The target is the ribonuclease P protein component from Clostridia, shown here in a form that may be a single domain of the protein: MLPKDRRLRKRADFRKVYQHGRSLAGRYLVVYYLNSGKNKTRFGFSISKKIGKAHERNRIKRTLREVCRKNLRQFKEGFDIIFIARSKIKGINYHGVEKDLLKLSRRANISDKR
The starting binder is a minibinder: DMTLEEKIAAALALAEAYYAGELDPEELIAALEDLFDTELVDVDDDNNVNIYVYDDDNNVFYQLKISRKGKKVTYEVRKIKLVNADQ
The structures and the changes in binding described below were all computed by models, and none was measured in an experiment.

The first trial made one substitution, D86A, in a loop near the binder's C-terminus. D86 had formed a salt bridge with the target's K103. D86A was predicted to render the binder much less potent at binding the target, so D86 stayed. In the model, the backbone of A86 hydrogen-bonded to the target's R107, while neighbouring A85 lost its own bond to R107 and its packing against L24. The likely reason is charge: alanine cannot pair with a lysine.

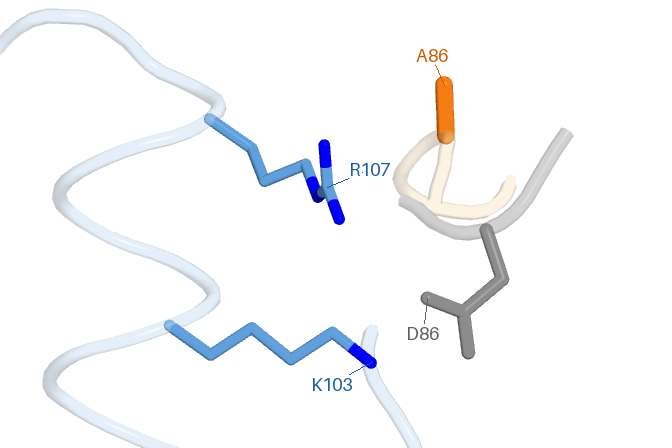
Binder substitution D86A beside target residues K103 and R107, with the old side chain in gray, the new one in orange and the target in blue. The close-ups each come from a single predicted structure, whose polar contacts are dashed; the text goes by what most predictions agree on, which may be fewer bonds.

The second trial combined I29E, D44Q and D86Y. In the running best, I29 on helix 2 and D44 on strand 1 made only marginal contact with the target's R11 and R15 respectively, and D86 held K103. If one had to sum up the trio in a word, it would be worse, as predicted. E29 gained a salt bridge with R11, Q44 packed on R15, and Y86 packed on G26 and K103 while hydrogen-bonding to D100 and to the backbone of L104. These gains do not explain the result; the lost acid at 86 may have contributed, but the substitutions were not separated.

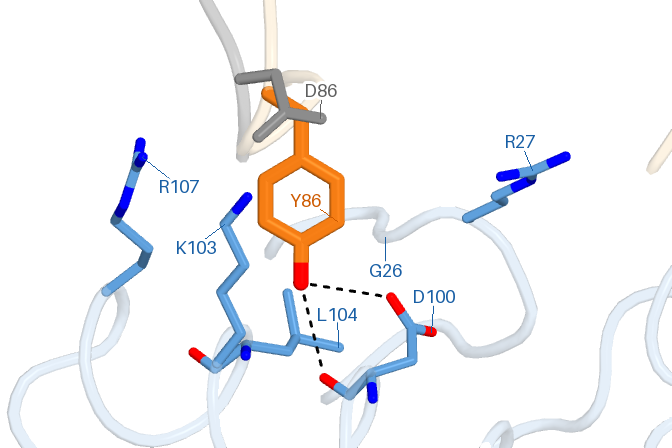
Binder substitution D86Y, with target residues G26, R27, D100, K103, L104 and R107.

Next came F61Y with A85M. F61, on strand 3, had packed on the target's Y18, Y32 and I84; A85, in the C-terminal loop, had packed on L24 and R107 and shared backbone hydrogen bonds with A25 and R107. Relative to the running best, the pair was predicted to make the binder a far poorer binder of the target. The model no longer placed the binder reliably, so no new contacts can be read. Methionine's bulk at 85 may have been hard to fit, but the blame cannot be divided.

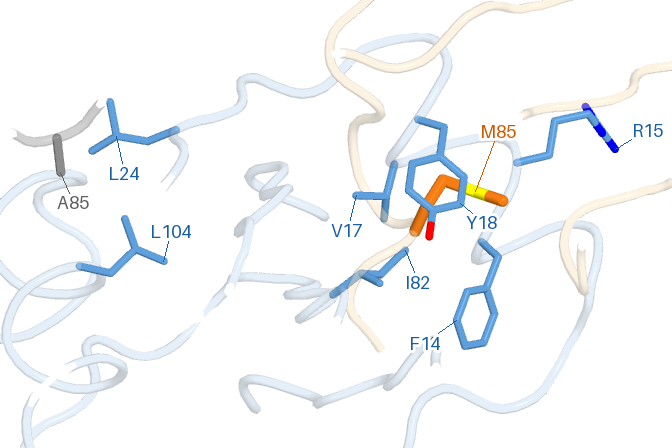
Binder substitution A85M laid onto the earlier design's pose, with target residues F14, R15, V17, Y18, L24, I82 and L104.

F61Y returned in the fourth trial, now beside L40V. L40, in a loop, had packed on the target's F14 and Y18. Together the two substitutions appeared, by prediction, to impair binding to the target severely. Again the model gave no dependable placement. Tyrosine's added hydroxyl may suit the largely nonpolar surroundings of F61 poorly, though F61Y was never tried alone.

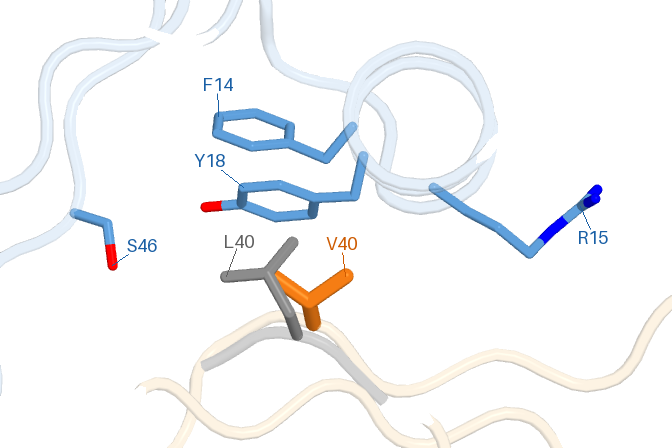
Binder substitution L40V, with target residues F14, R15, Y18 and S46.

The fifth trial joined F61L, Q63H and D86H. Besides the contacts of F61 and D86 already described, the side chain of Q63 on strand 3 had hydrogen-bonded to the backbone of the target's Y18. Flag on this trio: possible affinity loss, and a large one by the model's estimate. The complex could not be modelled with confidence. Replacing D86 removed a full negative charge facing K103, which may be part of the reason.

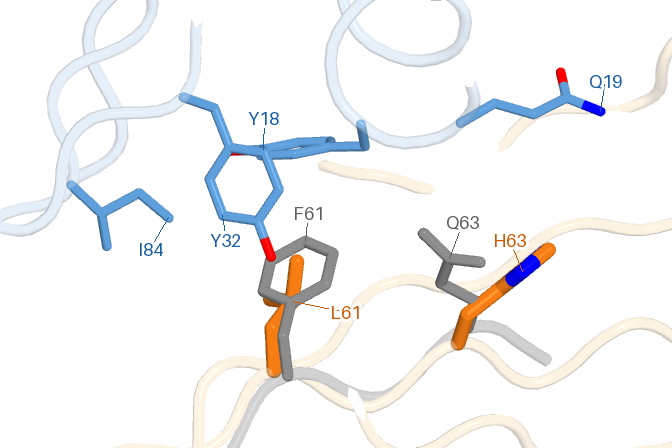
Binder substitutions F61L and Q63H, with target residues Y18, Q19, Y32 and I84.

In the sixth trial, L40R was paired with L82P. L82, in the C-terminal loop, had packed on the target's V30. The pair was predicted to render the binder less potent at binding the target. R40 kept L40's packing on F14 and Y18 and added a hydrogen bond to the backbone of F45; P82 touched S23, L24 and V30; and Y52 reached Q19. Only A85's packing on L24 was lost. Contacts alone do not account for the drop, though a new positive charge against a strongly basic target may be unfavorable.

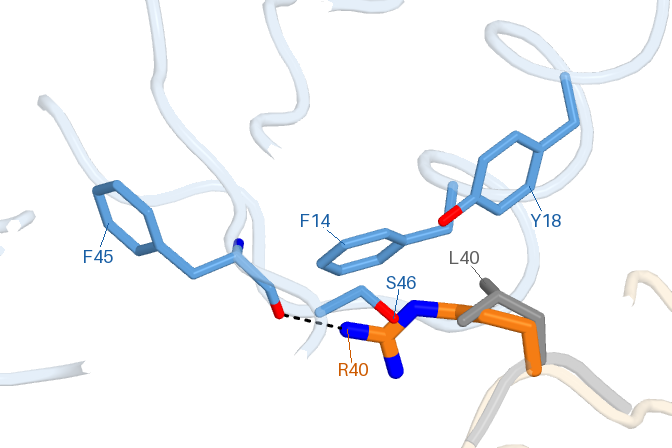
Binder substitution L40R, with target residues F14, Y18, F45 and S46.

The seventh trial brought L40I, Y52H and D56N. Y52, on strand 2, had packed on the target's R15 and Y18. D56, in a loop, had packed on R86, formed a salt bridge with it, and hydrogen-bonded to S87 through both that residue's side chain and its backbone. In a word, the predicted verdict was worse. I40 and H52 kept their predecessors' packing, and N56 kept everything except the salt bridge. Asparagine is uncharged, so the lost pairing with R86 is the plainest candidate reason, though not an isolated one.

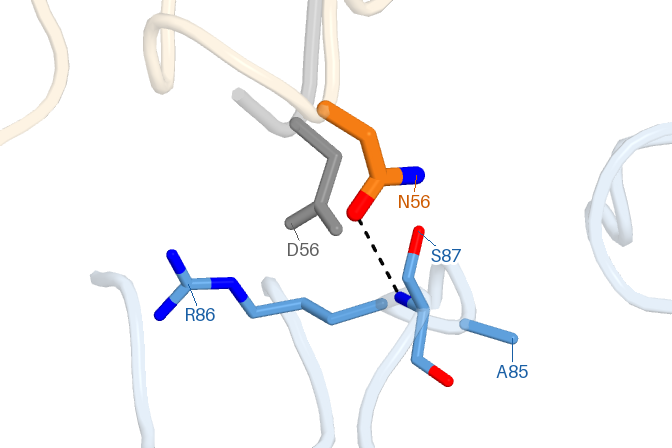
Binder substitution D56N, with target residues A85, R86 and S87.

L40M and D44N followed. L40 still packed on F14 and Y18, and D44 lay at the edge of contact with R15. Relative to the running best, the two were predicted to make the binder a poorer binder of the target. M40 kept Y18 but lost F14, while N44 touched R15 as lightly as before. The thinner packing at 40 and the missing negative charge near R15 could each have mattered.

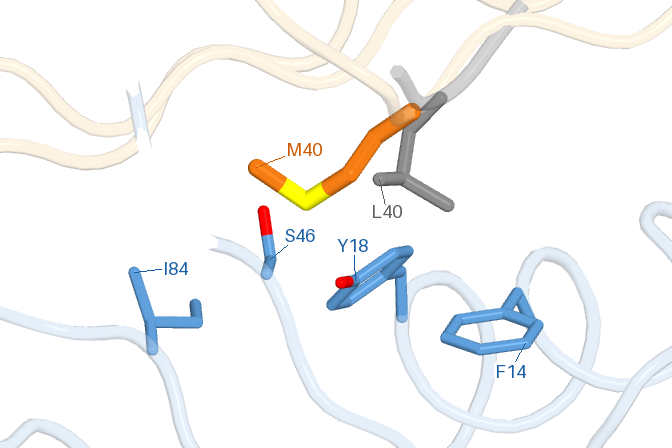
Binder substitution L40M, with target residues F14, Y18, S46 and I84.

The ninth trial combined D56V, I80D and V83A. I80, on strand 4, had only grazed the target's Y32; V83, in the C-terminal loop, had packed on L24 and exchanged a backbone hydrogen bond with A25. The set appeared, in the prediction, to impair binding to the target greatly. V56 was left packing on S87 alone, A83 kept the backbone bond but not the packing, and Y54 exchanged its hydrogen bond to R86 for packing. D57 gained a salt bridge with K50, which evidently did not compensate. Valine cannot replace the charge or hydrogen bonds of D56, a likely part of the loss.

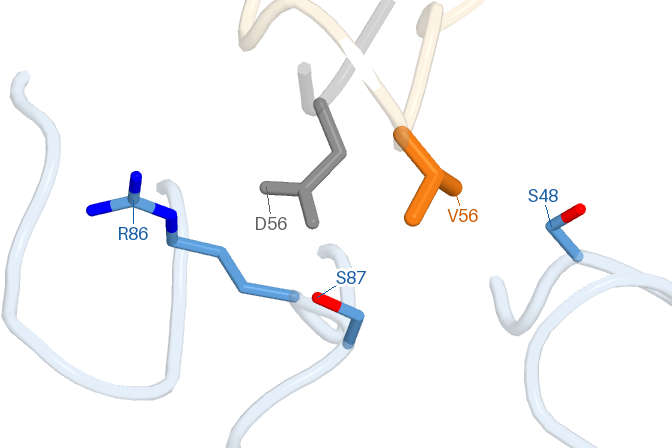
Binder substitution D56V, with target residues S48, R86 and S87.

E33Q and Y52W made up the tenth trial. E33, on helix 2, had formed a salt bridge with the target's R11, and Y52 had packed on R15 and Y18. Flag on the pair: possible affinity loss, according to the model. Q33 made no lasting contact. E26 took over a salt bridge with R11, but the backbone of V41 lost its hydrogen bond to that residue. W52 packed on Y18 and Q19 and no longer on R15. Neutral glutamine cannot form the salt bridge, which may explain some of the decline.

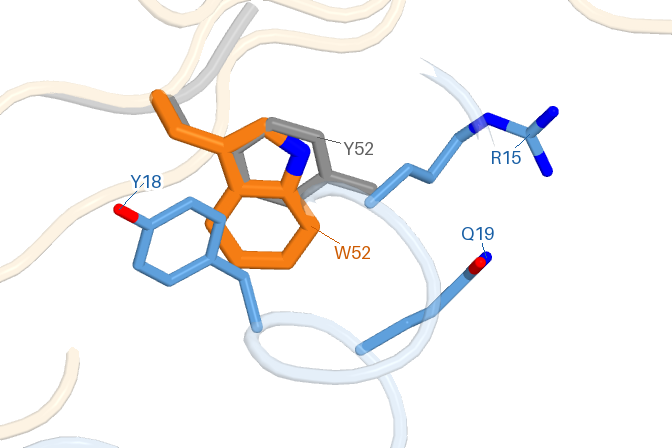
Binder substitution Y52W, with target residues R15, Y18 and Q19.

The eleventh trial set L40Q beside L82R, replacing the two leucines that had packed on F14 and Y18 and on V30. The pair was predicted to render the binder much less potent at binding the target. The modelled complex was too uncertain to interpret. Both changes put polar groups where nonpolar side chains had been, and R82 also added positive charge, so either may have contributed.

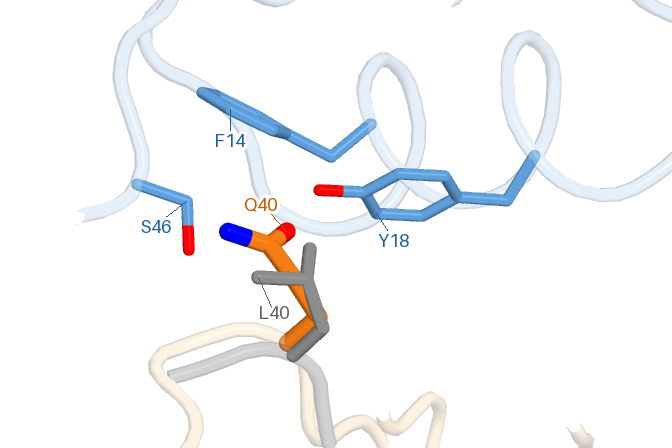
Binder substitution L40Q, with target residues F14, Y18 and S46.

D44E was then tried alone, at the strand 1 position that had only skimmed R15. Its predicted effect, in a word, was worse. E44 did pack on R15, but N50 on strand 2 lost its packing there. The charge was unchanged, so the longer side chain is the only chemical difference; it may have displaced N50.

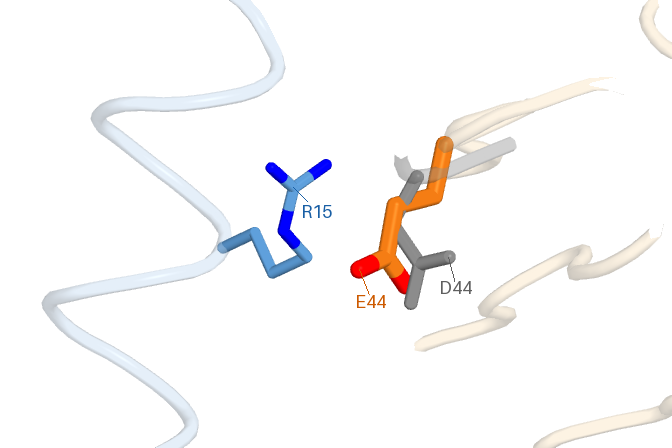
Binder substitution D44E, with target residue R15.

L40R came back in the thirteenth trial, this time with A85V. Relative to the running best, the combination was predicted to make the binder a poorer binder of the target. R40 again packed on F14 and Y18 and hydrogen-bonded to the backbone of F45. V85 kept all of A85's contacts and added L104, and Y52 reached Q19. The contacts show only gains and so do not explain the result. Extra positive charge at 40 remains a possible cause.

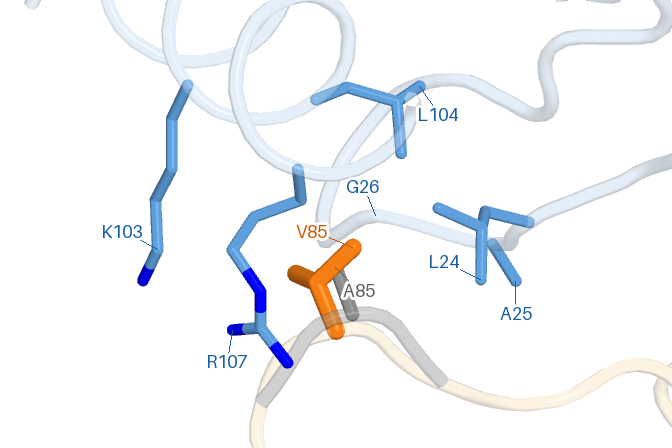
Binder substitution A85V, with target residues L24, A25, G26, K103, L104 and R107.

The fourteenth trial was F61M alone, at the strand 3 position packed on the target's Y18, Y32 and I84. F61M appeared to improve predicted binding to the target, and it was carried forward. M61 kept Y18 and Y32 but gave up I84. Elsewhere I29 came to pack on R11 and L82 on Y32, while Y52 lost R15. Methionine is nonpolar yet more flexible than phenylalanine, which may have helped it settle between the two tyrosines.

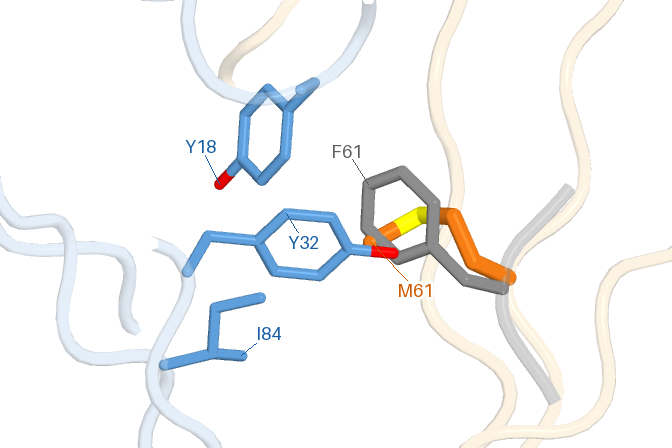
Binder substitution F61M, with target residues Y18, Y32 and I84.

Built on F61M, the next trial added D37E, Y52F and Q63K. D37, in a loop, had hydrogen-bonded to S48 and to the backbone of K49, on which it also packed. Y52 now packed on Y18 and Q19, and Q63 had no settled contact. Flag on the trio: possible affinity gain, as modelled, and all three were kept. E37 formed a salt bridge with K50 and a backbone hydrogen bond to S48; F52 packed on R15, Y18 and Q19; and the side chain of K63 hydrogen-bonded to the backbone of Y18. The new salt bridge is a plausible contributor, but the three were not tested apart.

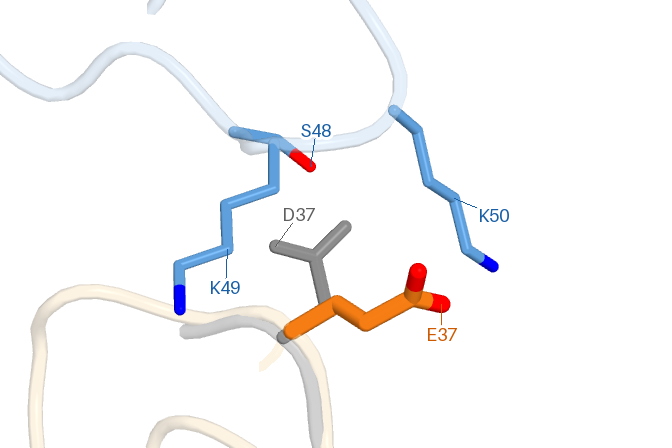
Binder substitution D37E, with target residues S48, K49 and K50.

The sixteenth trial combined I29K, N84E and D86A. I29 had packed on R11, N84 in the C-terminal loop had lightly touched L24, A25 and R86, and D86 now bridged both K103 and R107. The set was predicted to render the binder less potent at binding the target, and the running best stood. E84 gained a salt bridge with R86, but K29 placed a positive charge near R11, and A86 kept only a backbone hydrogen bond to R107. Repulsion at 29 and the lost acid at 86 are both reasonable suspects.

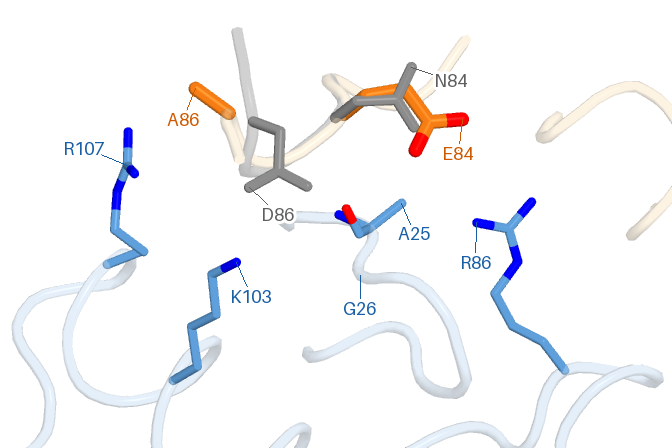
Binder substitutions N84E and D86A, with target residues A25, G26, R86, K103 and R107.

E37P, F52R and D86Y came next, replacing the salt bridge to K50, the aromatic packing on R15, Y18 and Q19, and the acid facing K103 and R107. Summed up in a word, the predicted result was worse. P37 scarcely met S48 and K50, R52 kept only Y18, and Y86 packed on G26 and K103 with hydrogen bonds to D100 and the backbone of L104. Two acidic side chains were lost and a positive one gained, a poor exchange against so basic a surface.

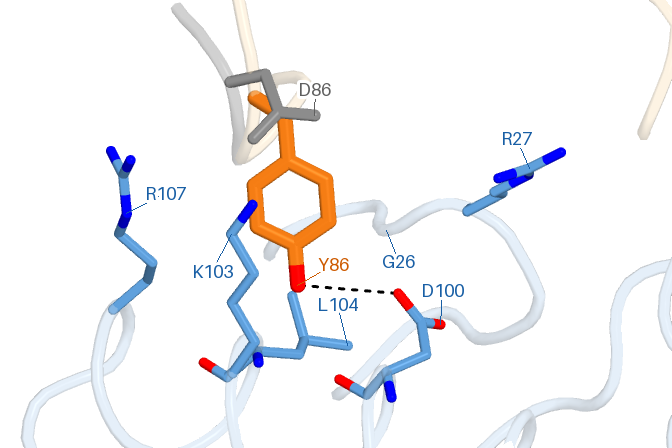
Binder substitution D86Y, with target residues G26, R27, D100, K103, L104 and R107.

The eighteenth trial paired L40D with N50F. L40 had packed on F14 and Y18; N50 had packed on R15 and hydrogen-bonded to Q19. Relative to the running best, the pair was predicted to make the binder a better binder of the target, and both were adopted. D40 hydrogen-bonded to Y18 and S46 while still packing on Y18, and F50 packed on R15 and Q19. E39 also hydrogen-bonded to the backbone of I47. An acid at 40 may suit this basic, polar neighborhood, though its share cannot be separated from that of F50.

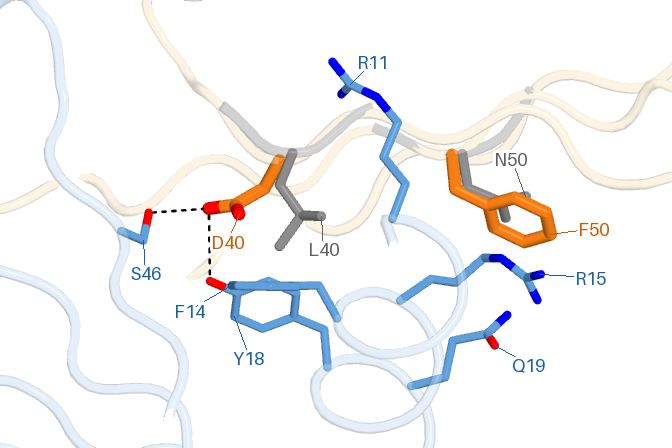
Binder substitutions L40D and N50F, with target residues R11, F14, R15, Y18, Q19 and S46.

The nineteenth trial joined E39F, D56A and K63R. E39, in a loop, had formed a salt bridge with the target's K61 and a hydrogen bond to the backbone of I47; D56 had held R86 and S87; and K63 had hydrogen-bonded to the backbone of Y18. The three appeared, by prediction, to impair binding to the target severely, and none was kept. The model could not settle on a placement. Removing two acids that had paired with basic residues is a likely reason.

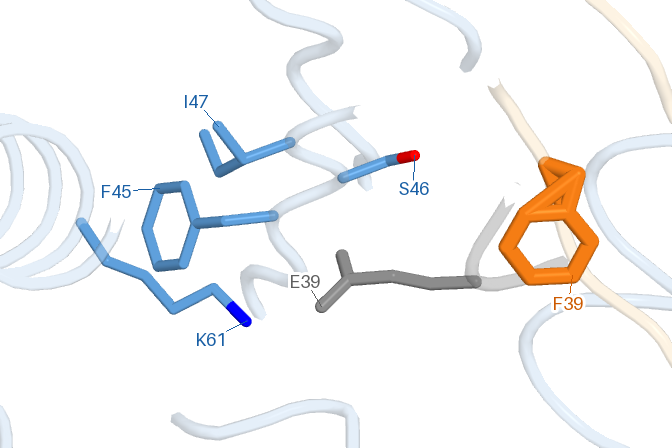
Binder substitution E39F laid onto the earlier design's pose, with target residues F45, S46, I47 and K61.

The overall best was therefore the design from the eighteenth trial, which carries D37E, L40D, N50F, Y52F, F61M and Q63K and was predicted to bind far better than the start: DMTLEEKIAAALALAEAYYAGELDPEELIAALEDLFETEDVDVDDDNNVFIFVYDDDNNVMYKLKISRKGKKVTYEVRKIKLVNADQ

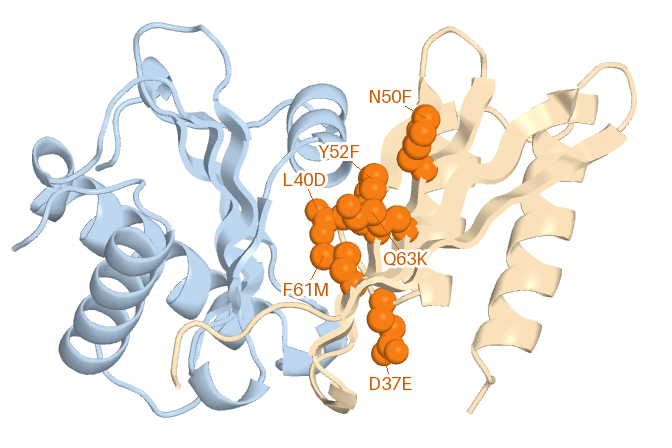
The whole final complex, with the target in pale blue, the binder in pale orange and the side chains that differ from the start as orange spheres.

What the predictions favor for this target is, above all, well-placed negative charge. Its binding face is rich in arginine and lysine, and the final model meets it with E33 on R11, E37 on K50, E39 on K61, D42 on R15, D56 on R86 and D86 on K103. The evidence is firmest at 86, where D86A failed alone and every other replacement fell within a losing set. Every change at 56 also fell in a losing set, as did the single changes tried at 33 and 39. Placement matters as well as charge: at 44, even the conservative D44E was predicted to be worse.

Between the charges, the target's R15, Y18 and Q19 favor flat, nonpolar side chains, with F50 and F52 in the final design; histidine, tryptophan and arginine at 52 all came in losing sets. Position 61 favors methionine, the one gain there seen in isolation, while tyrosine and leucine appeared only in sharply losing combinations. Position 40 did well with aspartate, in company with N50F, whereas valine, isoleucine, methionine, glutamine and arginine there all belonged to losing sets. Lysine at 63 is the exception to the charge rule, using its side chain to reach the backbone of Y18. In the C-terminal loop, the small A85 and the nonpolar L82 and V83 are best left alone, since no change there came with a gain.

The things to avoid are removing an acid that already has a basic partner, adding positive charge near the target's arginines, and counting contacts as proof, since several substitutions gained contacts and were still predicted to bind less well.